# Minibinder designs against ClpS

The target was the ATP-dependent Clp protease adapter protein ClpS from a Deltaproteobacteria bacterium.

Target sequence: MQMASGGKKDNNRRDGERKEGIGVLEREKVNTKRPKLYRVILHNDDYTTQEFVTHVLVLFFHKSPTEAAHLMLQAHMTGIATIGVYTKDIAESKVNKVMDYARENEHPLLLSMEPDE

Starting binder: GEVELELNENTIFYISDSPTGNFRQVAADSTEVPDEVKEFAKENPDKTWIFVLLIDEDGNYYFDEEPYKPGEKIKFRRVKQ

Backbone model:
């Protein structure tokens, strides 16, 4: 992993949490299941550069440069690293966007997702 | 969690002048921090990024929690897988 170029940050996260005073009454009336969470996994490969991996982690997953390097090195040495935990739709969106971006930049980067249990 | 482990001969240091790439490996061959790592850290302390991987006798991997600074105690976390 040799070079990375800068990208933009995307803080377009929706806030699904509620902080209303009537929440106690609403929760008592509603039997709501928690959303199932998925972990997104970075896979090592011999061709994607270090800089591209850290670039992706910063740009799409909003990691600091330090955290991105740590995840990249973990994947390099152990085969995989967990990037983060998200709801199913968000994990799918991030995996698809990142893998499309990697292919546009001629990197065979592999991400996957699985239930976070 | 965090674990306290002593360095071993299977420890690998990853050093770079950038947090976003071009890390090279410096393998330990003793329980001491290699002189190359110490010298690298002194050359420009504001641009020195050092990560430490420790592999124990059972083959378990441990990575430092935060970038290593010579003279400081290393806090390790077991790497799953």
């Amino acid at each position: 992993m040799q070079m990375a170029s800068g990208g933009k940050k995307d803080n377009n996260r929706r806030d699904g949490e509620r902080k209303e005073g009537i929440g106690v009454l609403e929760r008592e009336k509603v039997n709501t299941k928690r959303p199932k969470l998925y972990r997104v996994i970075l896979h090592n490969d011999d061709y994607t550069t270090q800089e591209f991996v850290t670039h992706v982690l910063v740009l799409f997953f909003h990691k600091s440069p330090t955290e991105a390097a740590h995840l990249m090195l973990q994947a390099h040495m152990t085969g995989i690293a967990t990037i983060g935990v998200y709801t199913k739709d968000i994990a799918e969106s991030k995996v698809n966007k990142v893998m499309d971006y990697a292919r546009e930049n001629e990197h065979p980067l592999l991400l996957s997702m699985e239930p976070d249990e | 969690g965090e674990v306290e482990l002593e360095l071993n001969e299977n420890t690998i240091f990853y050093i770079s002048d950038s947090p976003t790439g071009n890390f090279r490996q410096v393998a330990a061959d003793s329980t001491e921090v290699p002189d190359e790592v110490k010298e690298f850290a002194k050359e420009n302390p504001d641009k020195t990024w050092i990560f430490v991987l420790l592999i124990d006798e059972d083959g378990n991997y441990y990575f430092d929690e935060e970038p290593y600074k010579p003279g400081e105690k290393i806090k390790f976390r077991r790497v799953k897988q």

All structures and binding outcomes here were predictions, and none was tested by experiment.

## 1. Y to L at position 61

In the starting binder, which served as the first template, Y61 on strand 4 rested against target T78. With leucine there, predicted affinity fell sharply, and the mutation was dropped.

L61 touched target Q74 instead. Binder F63 lost its own contact with Q74, and binder D64 lost a backbone hydrogen bond to target H70. The shorter, branched side chain may have shifted the strand, though it was unclear which loss mattered.

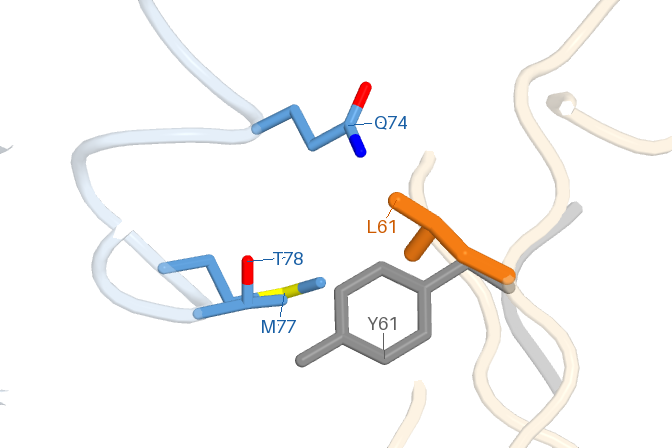
Y to L at position 61 near target Q74, M77 and T78, with the old side chain gray, the new one orange and target residues blue. These views use one predicted model apiece and draw its polar contacts as dashes; the text goes by what most predictions agree on, which may be fewer bonds.

## 2. Q to R at position 25 and E to I at position 65

Binder Q25, on strand 2, grazed target H76 and M77, while loop residue E65 brushed target H70. The double mutant underperformed the template by a wide margin in silico and was discarded.

It could not be placed reliably on the target. The faint original contacts did not explain so large an effect, and neither mutation could be singled out.

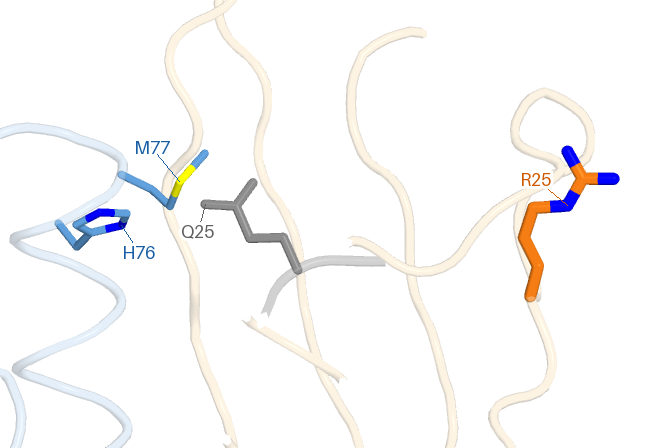
Q to R at position 25, overlaid on the template's pose beside target H76 and M77.

## 3. Y to K at position 61 and F to W at position 63

Both mutations lay on binder strand 4, where Y61 met target T78 and F63 lay against target H70, L73 and Q74. This design came out ahead in the prediction and became the template.

K61 now leaned on target M77, and W63 covered target H70 and L73 but not Q74. Elsewhere, binder Y14, F23 and F51 lost contact with target M77, A69 and L73, respectively. The broader tryptophan ring may have fitted the helix surface better, or lysine's flexible carbon chain may have suited the methionine. Because they changed together, neither could take the credit.

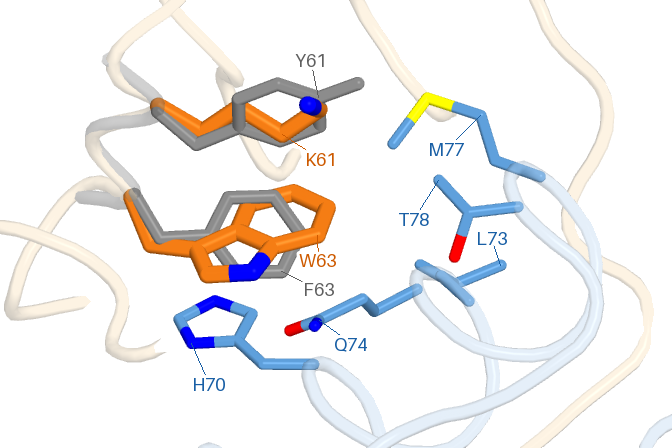
Y to K at position 61 and F to W at position 63, with target H70, L73, Q74, M77 and T78.

## 4. G to Q at position 21 and F to N at position 23

In a binder loop, G21 lightly touched target Q50 and E51. Binder F23 made a backbone hydrogen bond to target Q50 and sat against target L73. Predicted affinity decreased steeply, so the template stayed.

The prediction gave no dependable complex. A small polar amide would probably cover L73 poorly compared with a phenyl ring, and losing glycine could have strained the loop. Either or both might have been responsible.

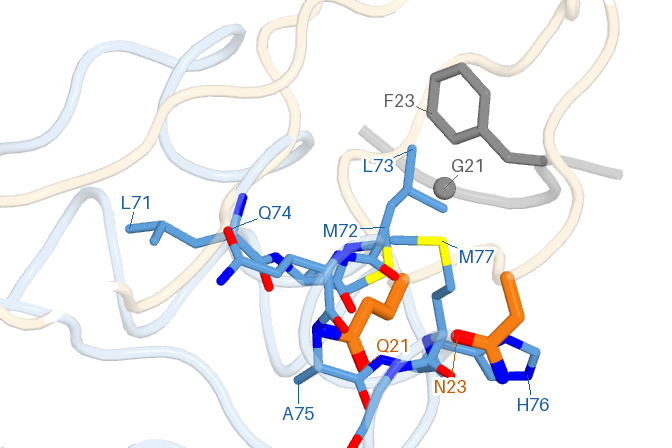
G to Q at position 21 and F to N at position 23, overlaid on the template's pose with target L71 through T78.

## 5. E to Y at position 65

In this template, binder loop residue E65 made only glancing contact with target T66. Tyrosine was predicted to weaken binding greatly and was not kept.

No trustworthy binding mode emerged, which the slight original contact did not explain. Glutamate's charge or its preference for water may have mattered at this edge of the interface.

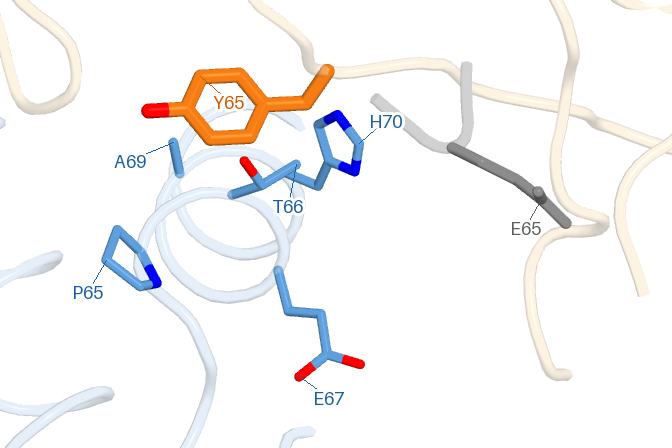
E to Y at position 65, overlaid on the template's pose near target P65, T66, E67, A69 and H70.

## 6. T to N at position 20

Binder loop residue T20 hydrogen-bonded to target E51 and nestled against target T54, with which it also formed a backbone hydrogen bond. The asparagine design came out far behind in the prediction and was set aside.

N20 kept the backbone bond to T54 but no longer packed against it, and its bond to E51 now ran backbone to backbone. Binder F51 regained contact with target L73, which did not compensate. Threonine's branched shape probably gave a close fit to T54 that asparagine could not copy.

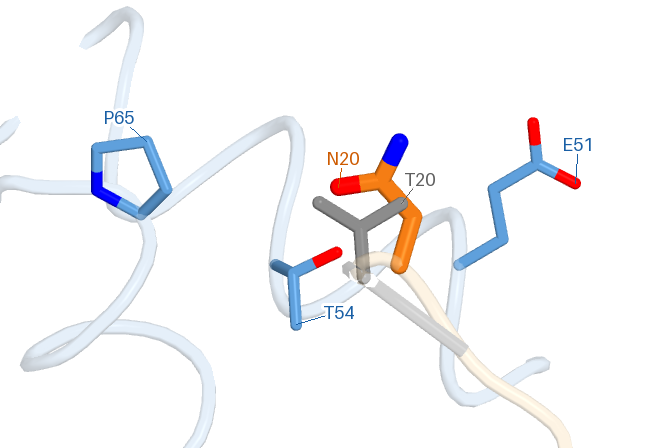
T to N at position 20, with target E51, T54 and P65.

## 7. W to Y at position 63

W63 on binder strand 4 lay across target H70 and L73. Swapping it for tyrosine brought a large fall in predicted affinity, and tryptophan was retained.

The binder's placement became uncertain. Tyrosine offers a smaller ring and a polar hydroxyl, so this patch appeared to prefer a broad, mostly nonpolar face. The result showed that W63 mattered in this template, without proving that it alone produced the gain in design 3.

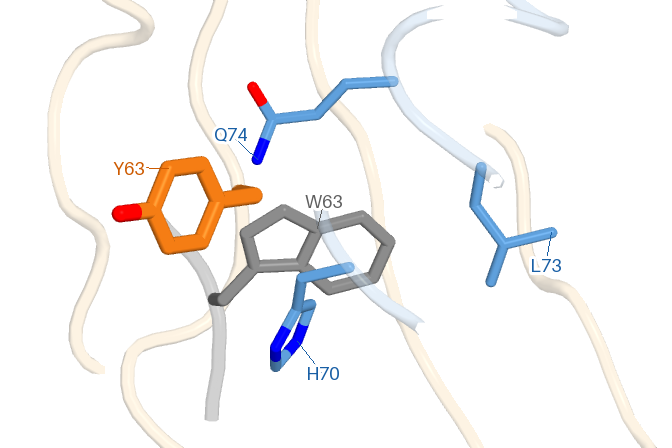
W to Y at position 63, with target H70, L73 and Q74.

## 8. N to F at position 22 and E to H at position 65

Of these binder loop residues, N22 formed a backbone hydrogen bond to target Q50, and E65 skimmed target T66. Together the mutations were predicted to weaken binding severely, and both were dropped.

There was no reliable complex to inspect. Phenylalanine might have disturbed a loop shape that asparagine supported. The loss of E65 was also suspect, given design 5, but the effects could not be separated.

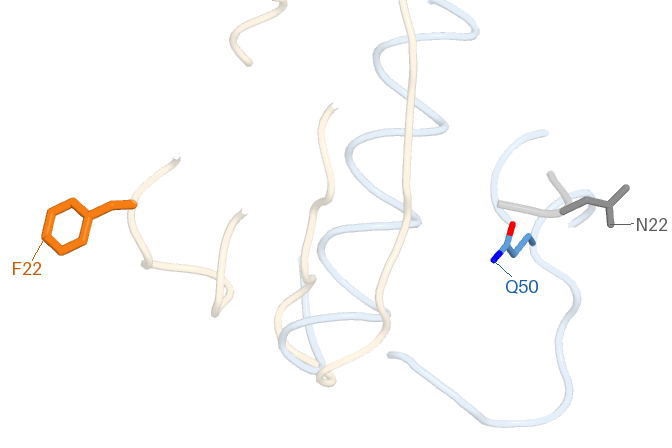
N to F at position 22, overlaid on the template's pose beside target Q50.

## 9. Y to V at position 14 and L to F at position 53

Binder Y14 on strand 1 contacted target L73, and L53 on strand 3 contacted target M77. In silico, the design badly underperformed the template, which remained in place.

The prediction did not settle on a convincing arrangement. Shrinking one side chain while enlarging another may have made the binder's sheet a poorer match for this hydrophobic patch, although each mutation's share was unknown.

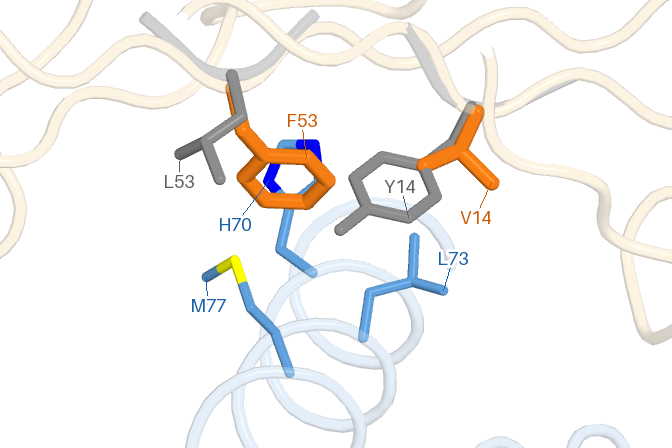
Y to V at position 14 and L to F at position 53, overlaid on the template's pose with target H70, L73 and M77.

## 10. F to W at position 51

F51 on binder strand 3 sat against target T66, A69 and H70. Predicted affinity decreased greatly with tryptophan, and the template was unchanged.

W51 still touched T66 and H70 but traded A69 for target L73. Binder I12 picked up target M77, while binder D64 lost its hydrogen bond to H70. The double ring was probably too bulky for the space over A69 and displaced its neighbours.

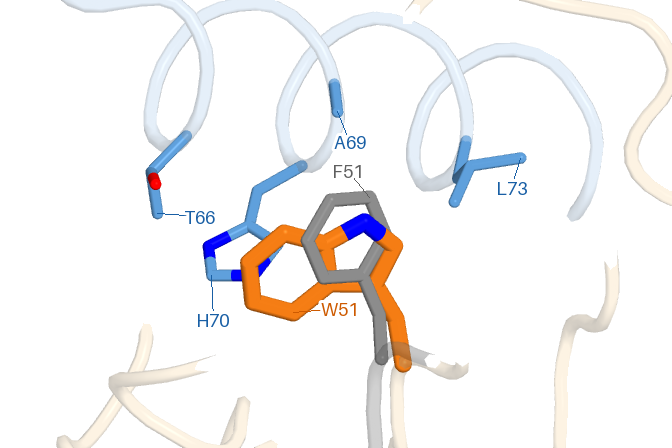
F to W at position 51, with target T66, A69, H70 and L73.

## 11. G to P at position 21

Binder G21 lay just within reach of target Q50 and E51. Proline put the design far behind in the prediction, so glycine stayed.

No credible bound structure was obtained. Glycine allows backbone angles that other residues disfavor, and the loop may have needed them to position its hydrogen bonds. That reading also fitted design 4, which included glutamine here.

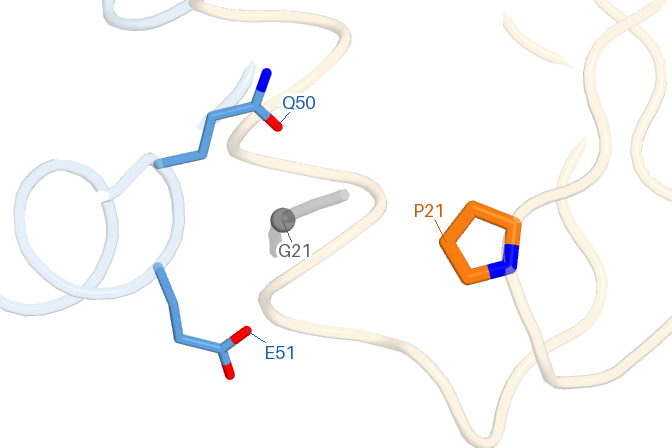
G to P at position 21, overlaid on the template's pose beside target Q50 and E51.

## 12. F to Y at position 51

This mutation added a hydroxyl to binder F51, the strand 3 ring that met target T66, A69 and H70. Predicted affinity rose, and the design became the new template.

Y51 kept the same partners, and binder T20 gained a contact with target P65. Tyrosine presumably preserved the single-ring fit over A69 while letting the binder settle a little differently. No new hydrogen bond to the target appeared, so the hydroxyl's role remained unclear.

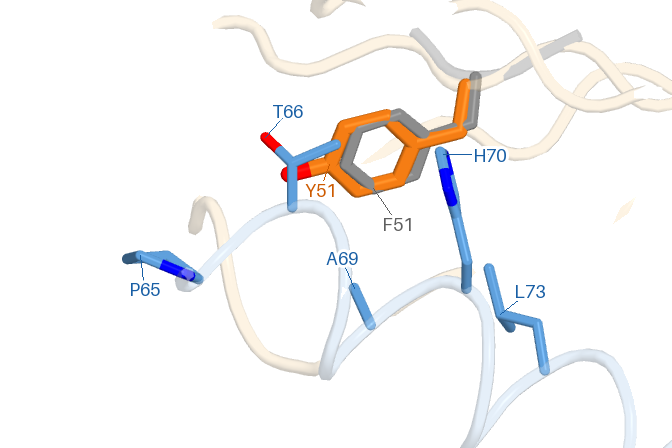
F to Y at position 51, with target P65, T66, A69, H70 and L73.

## 13. D to H at position 64 and V to I at position 79

D64 on binder strand 4 hydrogen-bonded to target H70, and binder loop residue V79 had marginal contact with target Q74. The pair underperformed heavily in silico and was not carried forward.

The modelled complex was too uncertain to interpret. Removing a carboxylate well suited to pairing with H70 was a plausible cause, but the larger isoleucine could not be ruled out.

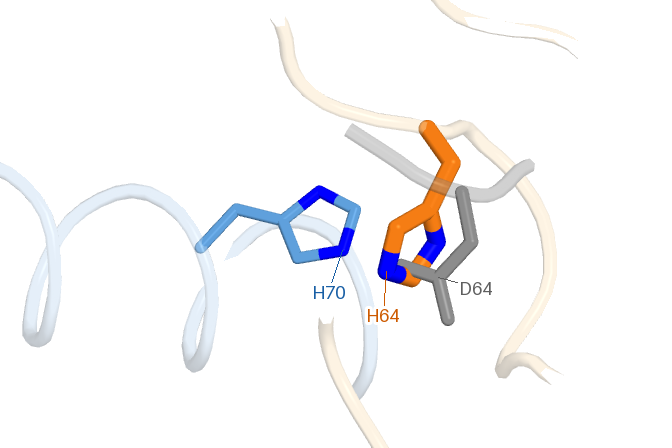
D to H at position 64, with target H70.

## 14. Y to M at position 51 and V to H at position 79

Binder Y51 rested on target T66, A69 and H70, while V79 only brushed target Q74. A steep decrease in predicted affinity followed, and neither mutation was kept.

M51 touched target H70 and L73 but left T66 and A69. H79 lay against Q74 and hydrogen-bonded to it, and binder D64 gained a backbone bond to H70. However, binder S18 and T20 lost their hydrogen bonds to target E51. The new bonds may have been outweighed by those losses and the missing ring, though neither mutation was tried alone.

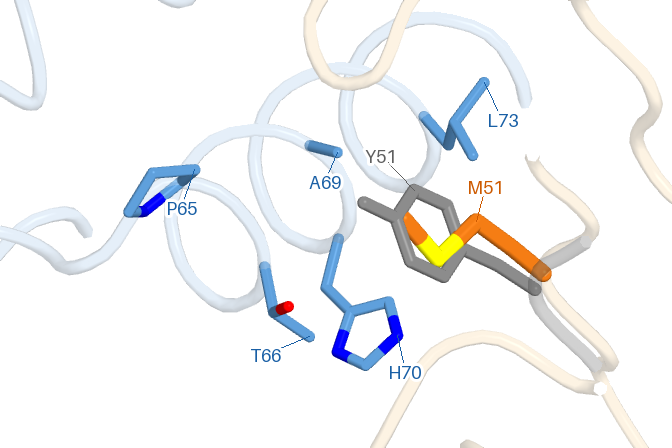
Y to M at position 51, with target P65, T66, A69, H70 and L73.

## 15. Y to V at position 14

Binder Y14, which touched target L73 from strand 1, was now mutated on its own. The design came out behind in the prediction, and tyrosine was retained.

V14 still reached L73, and binder F23 gained target M72. However, binder Y51 lost target T66, and binder L53 lost target M77. Tyrosine's bulk may have helped seat the sheet against the helix. The setback was milder than in design 9, hinting that F53 had added harm there, although the templates differed.

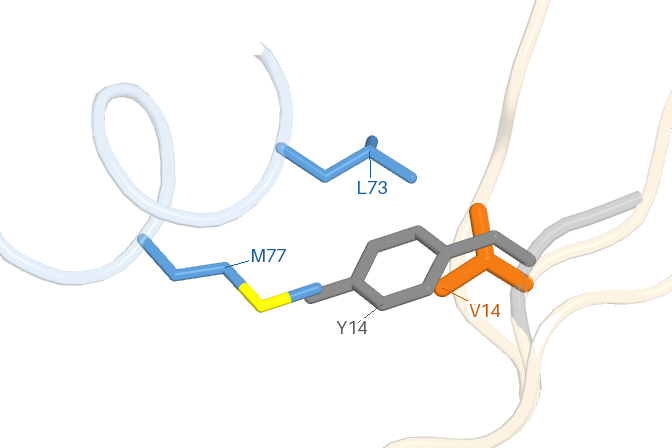
Y to V at position 14, with target L73 and M77.

## 16. N to Q at position 22 and W to H at position 63

Binder N22 made its backbone hydrogen bond to target Q50, and W63 covered target H70 and L73. These mutations were predicted to weaken binding drastically, and the template stood.

The binder found no well-defined position. Histidine is smaller and more polar than tryptophan, so it may have shared tyrosine's shortcoming in design 7. The longer glutamine could also have upset the loop.

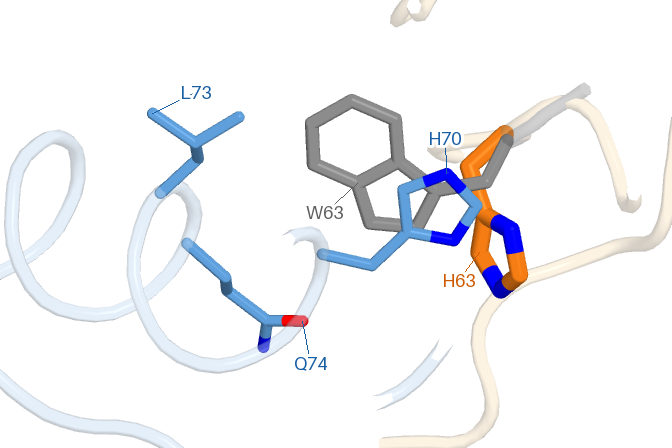
W to H at position 63, overlaid on the template's pose with target H70, L73 and Q74.

## The final design

Design 12 was the best overall. It outperformed the starting binder in silico and had a confidently predicted interface. It carried F to Y at position 51, Y to K at position 61 and F to W at position 63.

Final sequence: GEVELELNENTIFYISDSPTGNFRQVAADSTEVPDEVKEFAKENPDKTWIYVLLIDEDGNKYWDEEPYKPGEKIKFRRVKQ

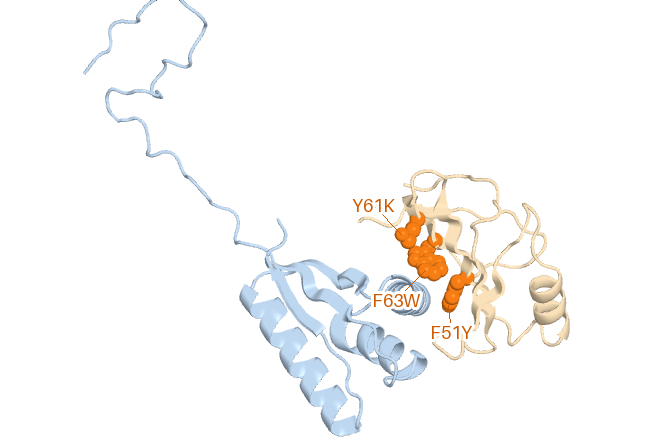
The whole final complex, with the target pale blue, the binder pale orange and the side chains that differ from the start as orange spheres.

## What the predictions favored for ClpS

The predictions favored aromatic and hydrophobic side chains along the target's helical face from T66 to M77. Binder position 51 did best with a single aromatic ring over target T66, A69 and H70, with tyrosine ahead of phenylalanine. Tryptophan at position 63 suited target H70 and L73. Binder Y14 and F23 also covered L73, and L53 met target M77. Binder K61 arrived with W63 but was not among the final contacts, so its own value remained unknown.

Polar contacts flanked this core. Binder S18 and T20 hydrogen-bonded to target E51, and T20 also fitted against target T54 and P65. Binder N22 and F23 made backbone bonds to target Q50, probably helped by G21, while binder D64 paired with target H70.

The single mutations to avoid were valine at 14, asparagine at 20, proline at 21, tryptophan at 51, leucine at 61 and tyrosine at 63 or 65. Evidence against the other discarded mutations came only from pairs. Every design that replaced binder G21 or E65 fell far behind, so the predictions favored keeping both despite their slight contact with the target.